A binding site built mostly from helices rich in glutamate and glutamine poses an awkward chemical problem. These side chains are comfortable in water, and a binder that covers them must replace the interactions they give up while fitting around the leucines and valines between them. Here the site belongs to a bacterial protein containing a transcription elongation factor GreA/GreB C-terminal domain, and the binder is a 116-residue nanobody. All structures and binding effects described are computational estimates that only experiments could confirm.

Target sequence: MVMIDLKQKIEKEIRSVDRQIKQTATERDESATPMESQHDQTRQVANQLYNSLLEERKKLMELRGGLSKYHSVFSMLNTVDGSTRKYFIVPNGLGGTEEEGVTLLSEKTPLAKNLSGKIVGNEFEINGQKLRIKKIEENV

Starting nanobody: EVQLVESGGGLVQAGGSLRLFCAASGFSIKKSPMAWLRQAPGKRREWVALIIKGGVISYADSVKDRFTISRDNAKNTVSLQMNSLKPEDTAIYFCARIESVSDILWGQGTQVTVSS

In silico complex, binder last:
């Protein structure tokens, strides 16, 4: 049983994005004064950043709502050297760290893509390593 | 030292392609919004493309479907693939890190010249 709280991680990211949205909106409003008309580049950048952050926020909200599909933790055996590692496939942006002995693996990586749809006992080769799925357990 | 260094500019015929690179040092590009802007002779600097931390990408209408911004976190670089180049794309292209509207780090720029 693995207990990694993806919802909390996404909510932290949403709070960070919300702070950036507020800061960008404030700076955009300040650049719009008549005395700052020569700063069209500043307002243009602010508008694009603001709109991109709003889009990012929407994607994070949707991801938070769809977390049920990220639940499997893979215990992998390297059949050449006998080593084992645990991987939890997570949304892109949350990968690249290790928690409680489990490597958080971005779904966009080649390894994550190779794991999709496979079951215990399946083997595959990636980056010159032969890997076998030893166990699949649930992240609670 | 925190800096951005652009490369890959040059002279190209209309319809051609170029790939620009922006190497960052002193900070990690994955944590900040990164952008390309350009300035044609006698014109204001204009936004071209933006990629933010979460991977959302946006483009100016004039370059949409012809230019592609990408980020290589391992090499700490941002790139701009420019296809189907037109003479109006002639400009100095700048890479920027945008921490906030008031906190923008600029590169020195790289010249792109598109001959008709």
């Amino acid at each position: 049983m693995v207990m990694i709280d993806l919802k909390q991680k996404i909510e932290k990211e949403i709070r960070s994005v919300d702070r950036q949205i507020k800061q960008t909106a404030t700076e955009r409003d300040e650049s719009a004064t008549p005395m700052e008309s020569q700063h069209d580049q500043t307002r243009q950048v602010a508008n694009q950043l603001y709109n991109s952050l709003l889009e990012e926020r929407k994607k994070l909200m949707e991801l938070r709502g769809g977390l049920s599909k990220y639940h499997s933790v893979f215990s992998m055996l390297n059949t050449v050297d006998g080593s084992t590692r645990k991987y939890f496939i997570v949304p892109n942006g949350l990968g690249g760290t290790e928690e409680e002995g489990v490597t958080l693996l971005s779904e966009k990586t080649p390894l994550a893509k190779n794991l999709s749809g496979k079951i215990v006992g399946n083997e595959f080769e990636i980056n010159g390593q032969k890997l076998r799925i030893k166990k699949i357990e649930e992240n609670v | 030292e925190v800096q951005l260094v652009e490369s890959g500019g040059g002279l190209v015929q209309a319809g051609g392609s170029l790939r620009l690179f922006c190497a960052a040092s002193g900070f990690s590009i994955k944590k900040s919004p990164m952008a390309w802007l350009r300035q044609a002779p006698g014109k204001r600097r204009e936004w071209v493309a933006l990629i933010i931390k979460g991977g959302v990408i946006s483009y100016a209408d004039s370059v949409k479907d012809r230019f592609t911004i990408s980020r290589d976190n391992a090499k700490n670089t941002v790139s701009l693939q420019m296809n189907s180049l037109k003479p109006e794309d002639t400009a100095i292209y700048f890479c920027a890190r945008i921490e906030s509207v008031s906190d923008i780090l600029w590169g020195q720029g790289t010249q792109v010249t598109v001959s008709s």

Numbering runs sequentially along each chain, without an antibody scheme. In the starting model, the binder's framework rests against target Asp40, Gln41, Gln44 and Gln48. Of its binding loops, CDR1 touches target Leu49, CDR2 lies along the helix around target Glu56, and CDR3 reaches target Glu27. Each mutant is built from and compared with the reference, the best design so far, which is initially the starting nanobody.

The first mutant, p.Lys53Arg/p.Ser102Arg, changes CDR2's Lys53, which forms a salt bridge with target Glu13, and CDR3's Ser102, which hydrogen-bonds to target Glu27. It comes out about level in the prediction, so the reference stays. Arg53 keeps the salt bridge, while Arg102 gives up the hydrogen bond, lies against target Glu27 and Glu30, and pairs with the latter's charge. Trading one polar interaction for another may yield little net gain.

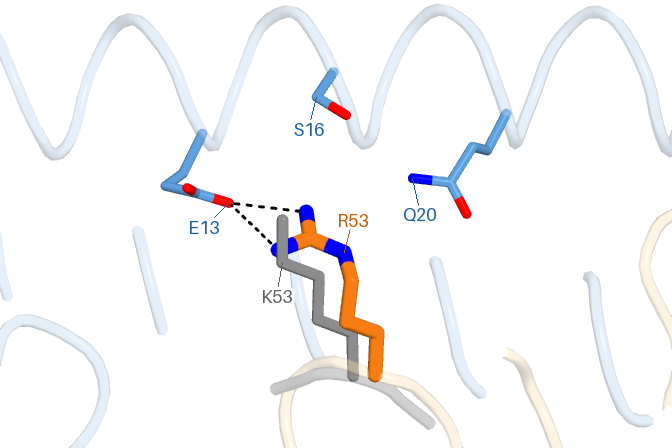
The p.Lys53Arg substitution near target Glu13, Ser16 and Gln20, with the old side chain gray, the new one orange and target residues blue. Each close-up shows one of several predicted models, with close polar atoms joined by dashes; the text counts only contacts that most of the models share.

In p.Gly54Tyr/p.Ile104Phe, the old residues make only glancing contact: CDR2's Gly54 with target Glu56, and CDR3's Ile104 with target Val45. The prediction again finds little difference, and neither substitution is kept. Tyr54 hydrogen-bonds to target Glu13 and packs against it and Glu56, Leu60 and Gly93, while Phe104 settles on target Val45. However, binder Ser100 and Ser102 lose their hydrogen bonds to target Glu27, which may cancel the benefit.

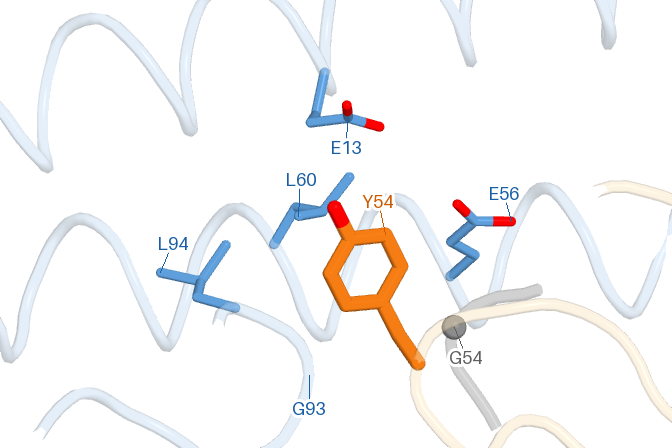
The p.Gly54Tyr substitution beside target Glu13, Glu56, Leu60, Gly93 and Leu94.

Next, p.Ile52Tyr/p.Ile98Pro replaces CDR2's Ile52, nestled against target Ser52, Leu53 and Glu56, and CDR3's Ile98, which rests on target Val45. This mutant comes out far behind in the prediction. No reliable binding arrangement emerges, so there are no new contacts to interpret. Tyrosine might crowd the target helix, or proline might distort the base of CDR3.

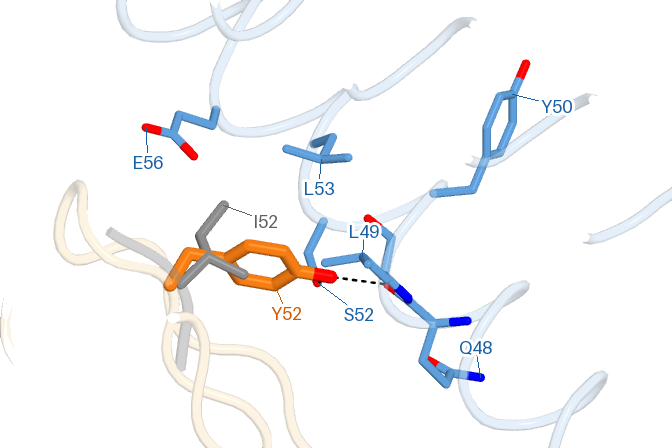
The p.Ile52Tyr substitution with target Leu49, Ser52, Leu53 and Glu56.

The mutant p.Ile52Lys/p.Val101Ile alters the same isoleucine along with CDR3's Val101, which touches target Glu27, Thr42 and Ala46 and hydrogen-bonds to Glu27 through its backbone. It too comes out far behind in the prediction, and the model cannot place it with confidence. A charge beside target Leu53 could be costly, as could extra bulk at binder position 101, but the two effects cannot be separated.

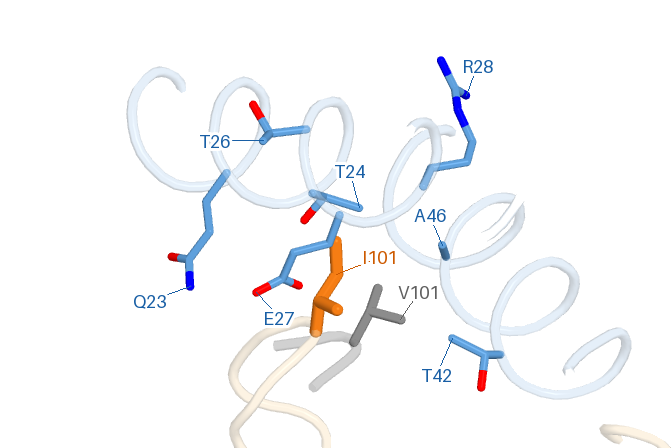
The p.Val101Ile substitution, overlaid on the reference's pose, near target Thr24, Glu27, Thr42 and Ala46.

With p.Pro33Asp, the change falls on a CDR1 proline that sits against target Leu49. The mutant comes out behind in the prediction. Asp33 still touches that leucine and adds a hydrogen bond to target Gln20, but the salt bridge from binder Lys53 to target Glu13 disappears. A carboxylate is probably a poor neighbor for leucine, and losing proline may also loosen the loop.

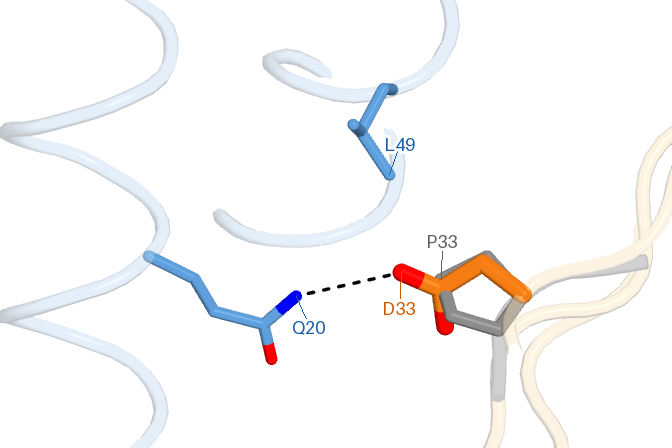
The p.Pro33Asp substitution with target Gln20 and Leu49.

In p.Val56Gln/p.Ile98Trp, CDR2 gives up a valine that contacts target Ser52, Glu55, Glu56 and Lys59, and CDR3 gives up the isoleucine on target Val45. The pair comes out behind in the prediction. Gln56 retains only the glutamates, while Trp98 spans target Thr42 and Val45. Despite some new framework packing, binder Arg44 loses its salt bridge to target Asp40, and CDR3 loses interactions with target Glu27 and Ala46. The larger side chains may shift how the nanobody sits.

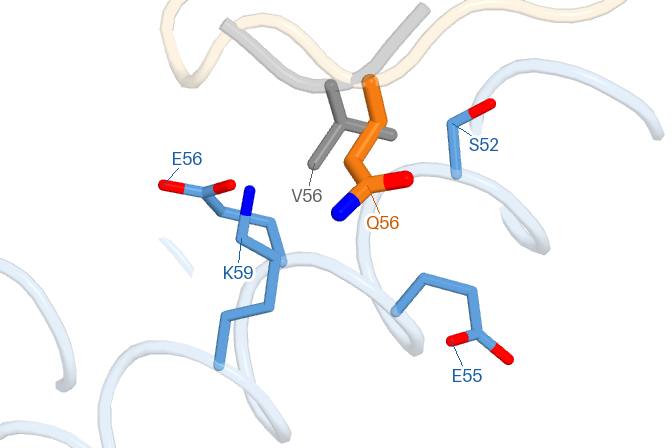
The p.Val56Gln substitution facing target Ser52, Glu55, Glu56 and Lys59.

The combination p.Gly54Phe/p.Ser102Arg revisits the binder glycine that grazes target Glu56 and the serine bonded to target Glu27. It comes out ahead in the prediction and becomes the reference. Phe54 fits among target Glu13, Glu56, Leu60, Gly93 and Leu94, and the backbone of binder Gly55 gains a hydrogen bond to target Lys59. Arg102 forms a salt bridge with target Glu30. The ring plausibly fills empty space between helices and loop, although neither substitution is tested alone and the earlier tyrosine, differently partnered, brought no net gain.

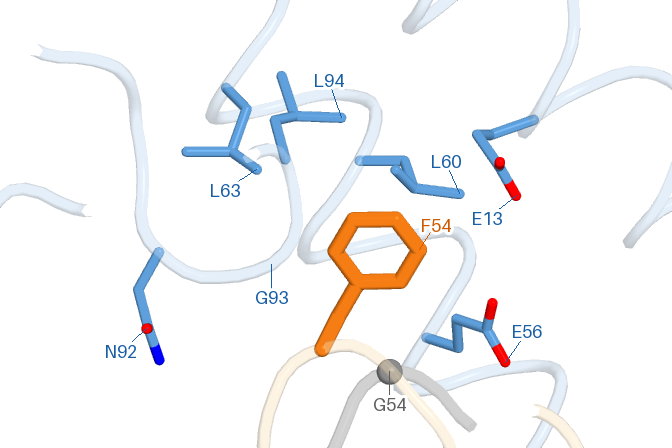
The p.Gly54Phe substitution among target Glu13, Glu56, Leu60, Gly93 and Leu94.

The single substitution p.Ser100Arg affects a CDR3 serine that now only brushes target Gln23 and Glu27. This mutant comes out ahead in the prediction and is carried forward as the reference. Arg100 lies along target Gln23 and makes a salt bridge with Glu27. Its length and positive charge probably turn a marginal contact into a useful one, and here the credit belongs to one substitution.

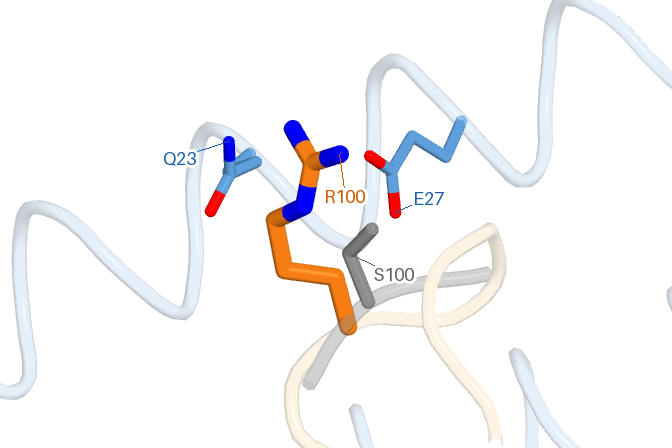
The p.Ser100Arg substitution beside target Gln23 and Glu27.

Both substitutions in p.Ile52Leu/p.Val56Thr lie in CDR2, where the isoleucine meets target Ser52, Leu53 and Glu56, and the valine meets target Ser52, Glu55 and Glu56. The mutant comes out ahead in the prediction, so both enter the reference. Each new residue keeps those neighbors, and Thr56 adds side-chain and backbone hydrogen bonds to target Glu56. The backbones of binder Lys53 and Phe54 now bond to that glutamate too, while binder Lys30 reaches the backbone of target Gly96. Threonine offers a hydroxyl in valine's shape, and leucine may help the loop settle, but their shares are unknown.

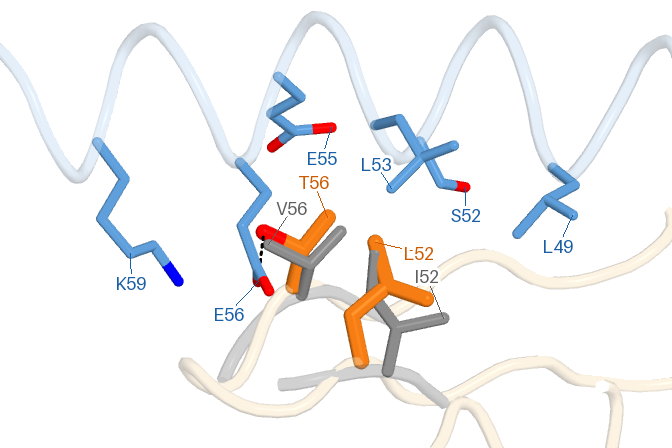
The p.Ile52Leu/p.Val56Thr substitutions against target Ser52, Leu53, Glu55 and Glu56.

In p.Lys30Arg/p.Lys53Pro, CDR1 loses the lysine bonded to target Gly96, and CDR2 loses the lysine that pairs with target Glu13 and bonds through its backbone to Glu56. The result is roughly a tie in the prediction, leaving the reference unchanged. Arg30 skims the target around Gly93 to Thr97, and Pro53 hardly reaches target Glu56 and Gly93. Nearby backbone hydrogen bonds rearrange, which may compensate, or the lysines' contacts may simply contribute little.

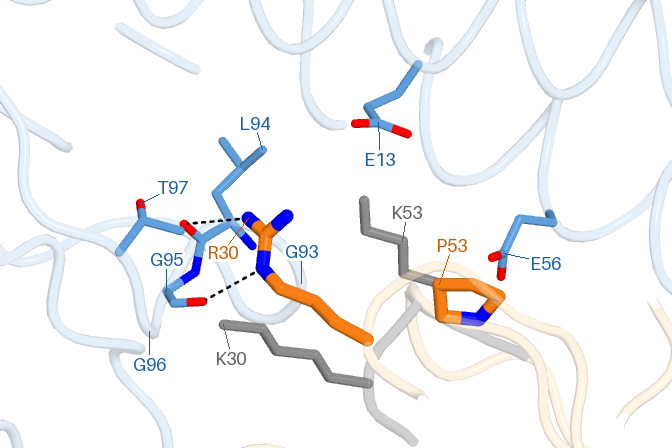
The p.Lys30Arg/p.Lys53Pro substitutions near target Glu13, Glu56, Gly93 and Gly96.

The substitution p.Phe54Glu removes the binder ring lodged among target Glu13, Glu56, Leu60 and Asn92 to Leu94, at a position whose backbone bonds to target Glu56 and Lys59. It comes out far behind in the prediction. Glu54 finds a hydrogen bond to target Gln20 but sits close to the like charges of Glu13 and Glu56. Most of the ring's packing vanishes, along with neighboring hydrogen bonds. Repulsion and lost nonpolar contact probably compound each other.

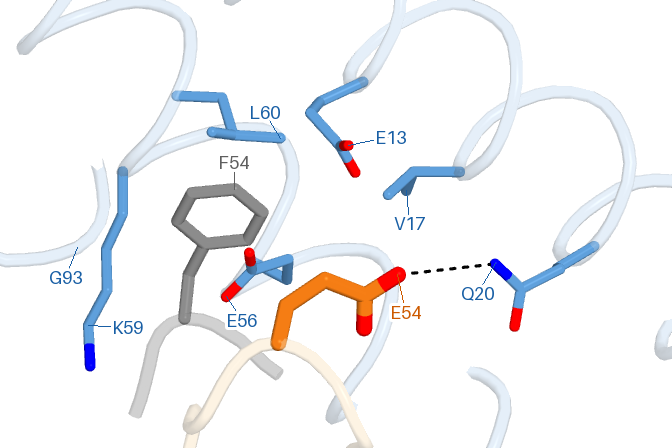
The p.Phe54Glu substitution with target Glu13, Gln20, Glu56 and Leu60.

Next comes p.Lys53His/p.Thr56Trp, replacing the binder lysine paired with target Glu13 and the threonine hydrogen-bonded to target Glu56. This mutant comes out behind in the prediction. His53 makes only faint contact. Trp56 extends to target Lys59 and keeps the backbone bond to Glu56, but the side-chain bond is gone, as is the link from binder Lys30 to target Gly96. Since proline was tolerated at binder position 53 in another pair, suspicion falls, tentatively, on the tryptophan.

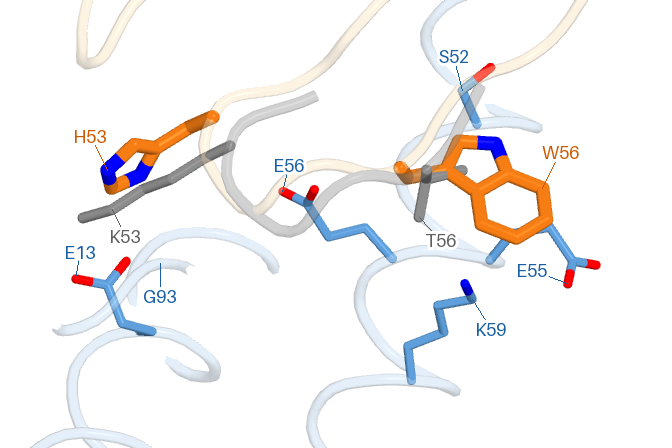
The p.Lys53His/p.Thr56Trp substitutions near target Glu13, Glu55, Glu56 and Lys59.

With p.Ser58Leu, CDR2 surrenders a hydrogen bond to target Ser52. The mutant comes out about even in the prediction and is not adopted. Leu58 leans on target Gln48 instead, and binder Trp47 gains contact with target Val45. Nonpolar packing apparently makes up for the lost bond.

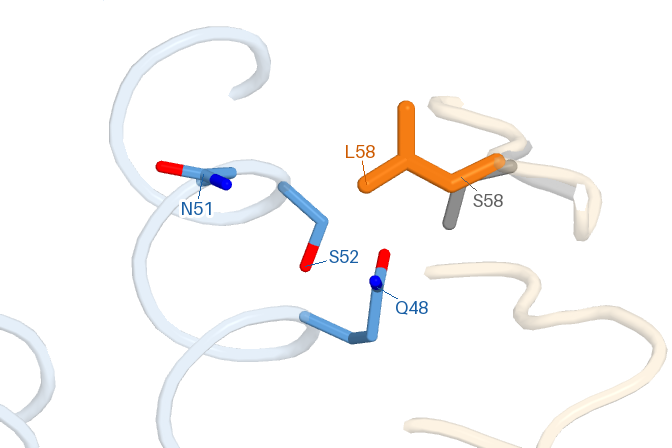
The p.Ser58Leu substitution beside target Gln48, Asn51 and Ser52.

The mutant p.Leu50Val/p.Phe54Ile shrinks CDR2's Leu50, now resting on target Leu49, and the ring that bridges the target's helices and its Asn92 to Leu94 loop. It comes out behind in the prediction. Val50 loses target Leu49 and scarcely reaches Ser52. Ile54 keeps target Glu56, Leu60 and Gly93 but no longer packs against Glu13, Asn92 or Leu94. Both replacements are hydrophobic, so poorer filling of space at either position is a likely cause.

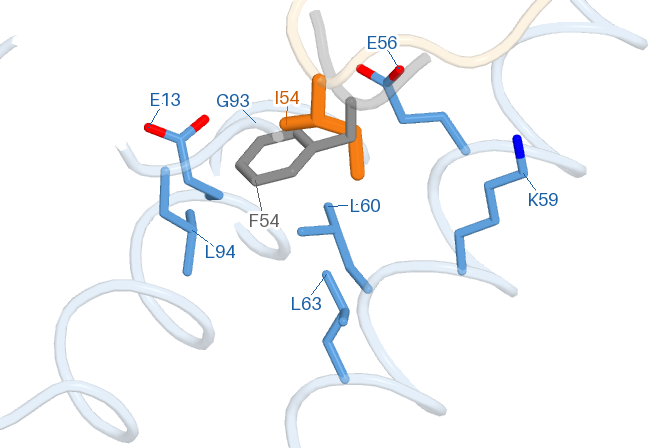
The p.Phe54Ile substitution among target Glu13, Glu56, Leu60, Gly93 and Leu94.

In p.Lys30Ser, the CDR1 lysine that bonds to the backbone of target Gly96 is shortened. The mutant stays about level in the prediction, and the reference stands. Ser30 has no lasting contact with the target, suggesting that this hydrogen bond is worth little, in line with the earlier arginine.

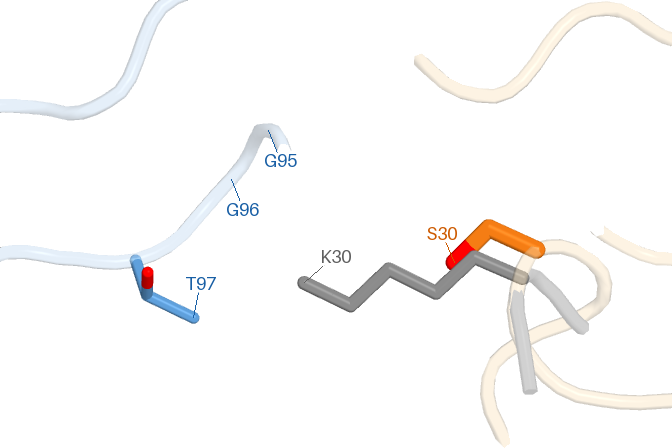
The p.Lys30Ser substitution near target Gly95, Gly96 and Thr97.

On its own, p.Lys53Arg changes the binder lysine that engages target Glu13 by charge and Glu56 through its backbone. It comes out neither ahead nor behind in the prediction and is not retained. Arg53 preserves both interactions, packs against target Glu13 and adds a hydrogen bond to the backbone of target Gly93. The contacts do not explain why these additions bring no gain.

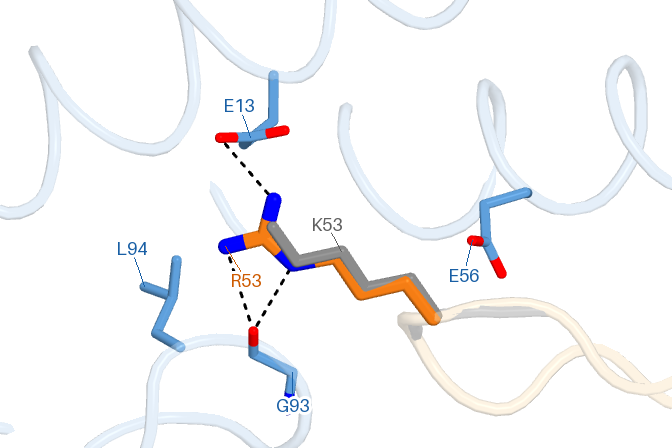
The p.Lys53Arg substitution with target Glu13, Glu56, Gly93 and Leu94.

The best design overall is p.Ile52Leu/p.Gly54Phe/p.Val56Thr/p.Ser100Arg/p.Ser102Arg. It comes out far ahead of the starting nanobody in the prediction, with a confidently modelled interface.

Final nanobody: EVQLVESGGGLVQAGGSLRLFCAASGFSIKKSPMAWLRQAPGKRREWVALILKFGTISYADSVKDRFTISRDNAKNTVSLQMNSLKPEDTAIYFCARIERVRDILWGQGTQVTVSS

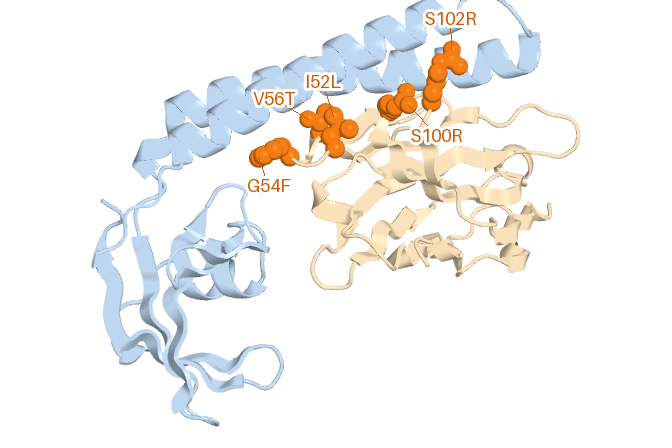
The whole final complex, with the target pale blue, the binder pale orange and side chains that differ from the start shown as orange spheres.

For this target, the predictions favor a CDR2 that fits closely around target Glu56. That means phenylalanine at binder position 54, reaching target Leu60 and the nearby loop, together with leucine at 52 and a small hydrogen-bonding threonine at 56. In CDR3, they favor arginine at 100 opposite target Glu27. Arg102 is less certain, since it ends up packing on target Glu27 without its salt bridge to Glu30. Binder Pro33 and Leu50 cover target Leu49, while the unaltered framework residues Arg44, Arg45 and Trp47 hold the target from Asp40 to Gln48. Binder positions 30, 53 and 58 accept some variation.

The predictions argue most clearly against acidic residues at binder positions 54 and 33. Less directly, because the evidence comes from paired substitutions, they disfavor tyrosine or lysine at 52, longer side chains at 56, proline or tryptophan at 98, isoleucine at 101, and smaller side chains at 50 and 54.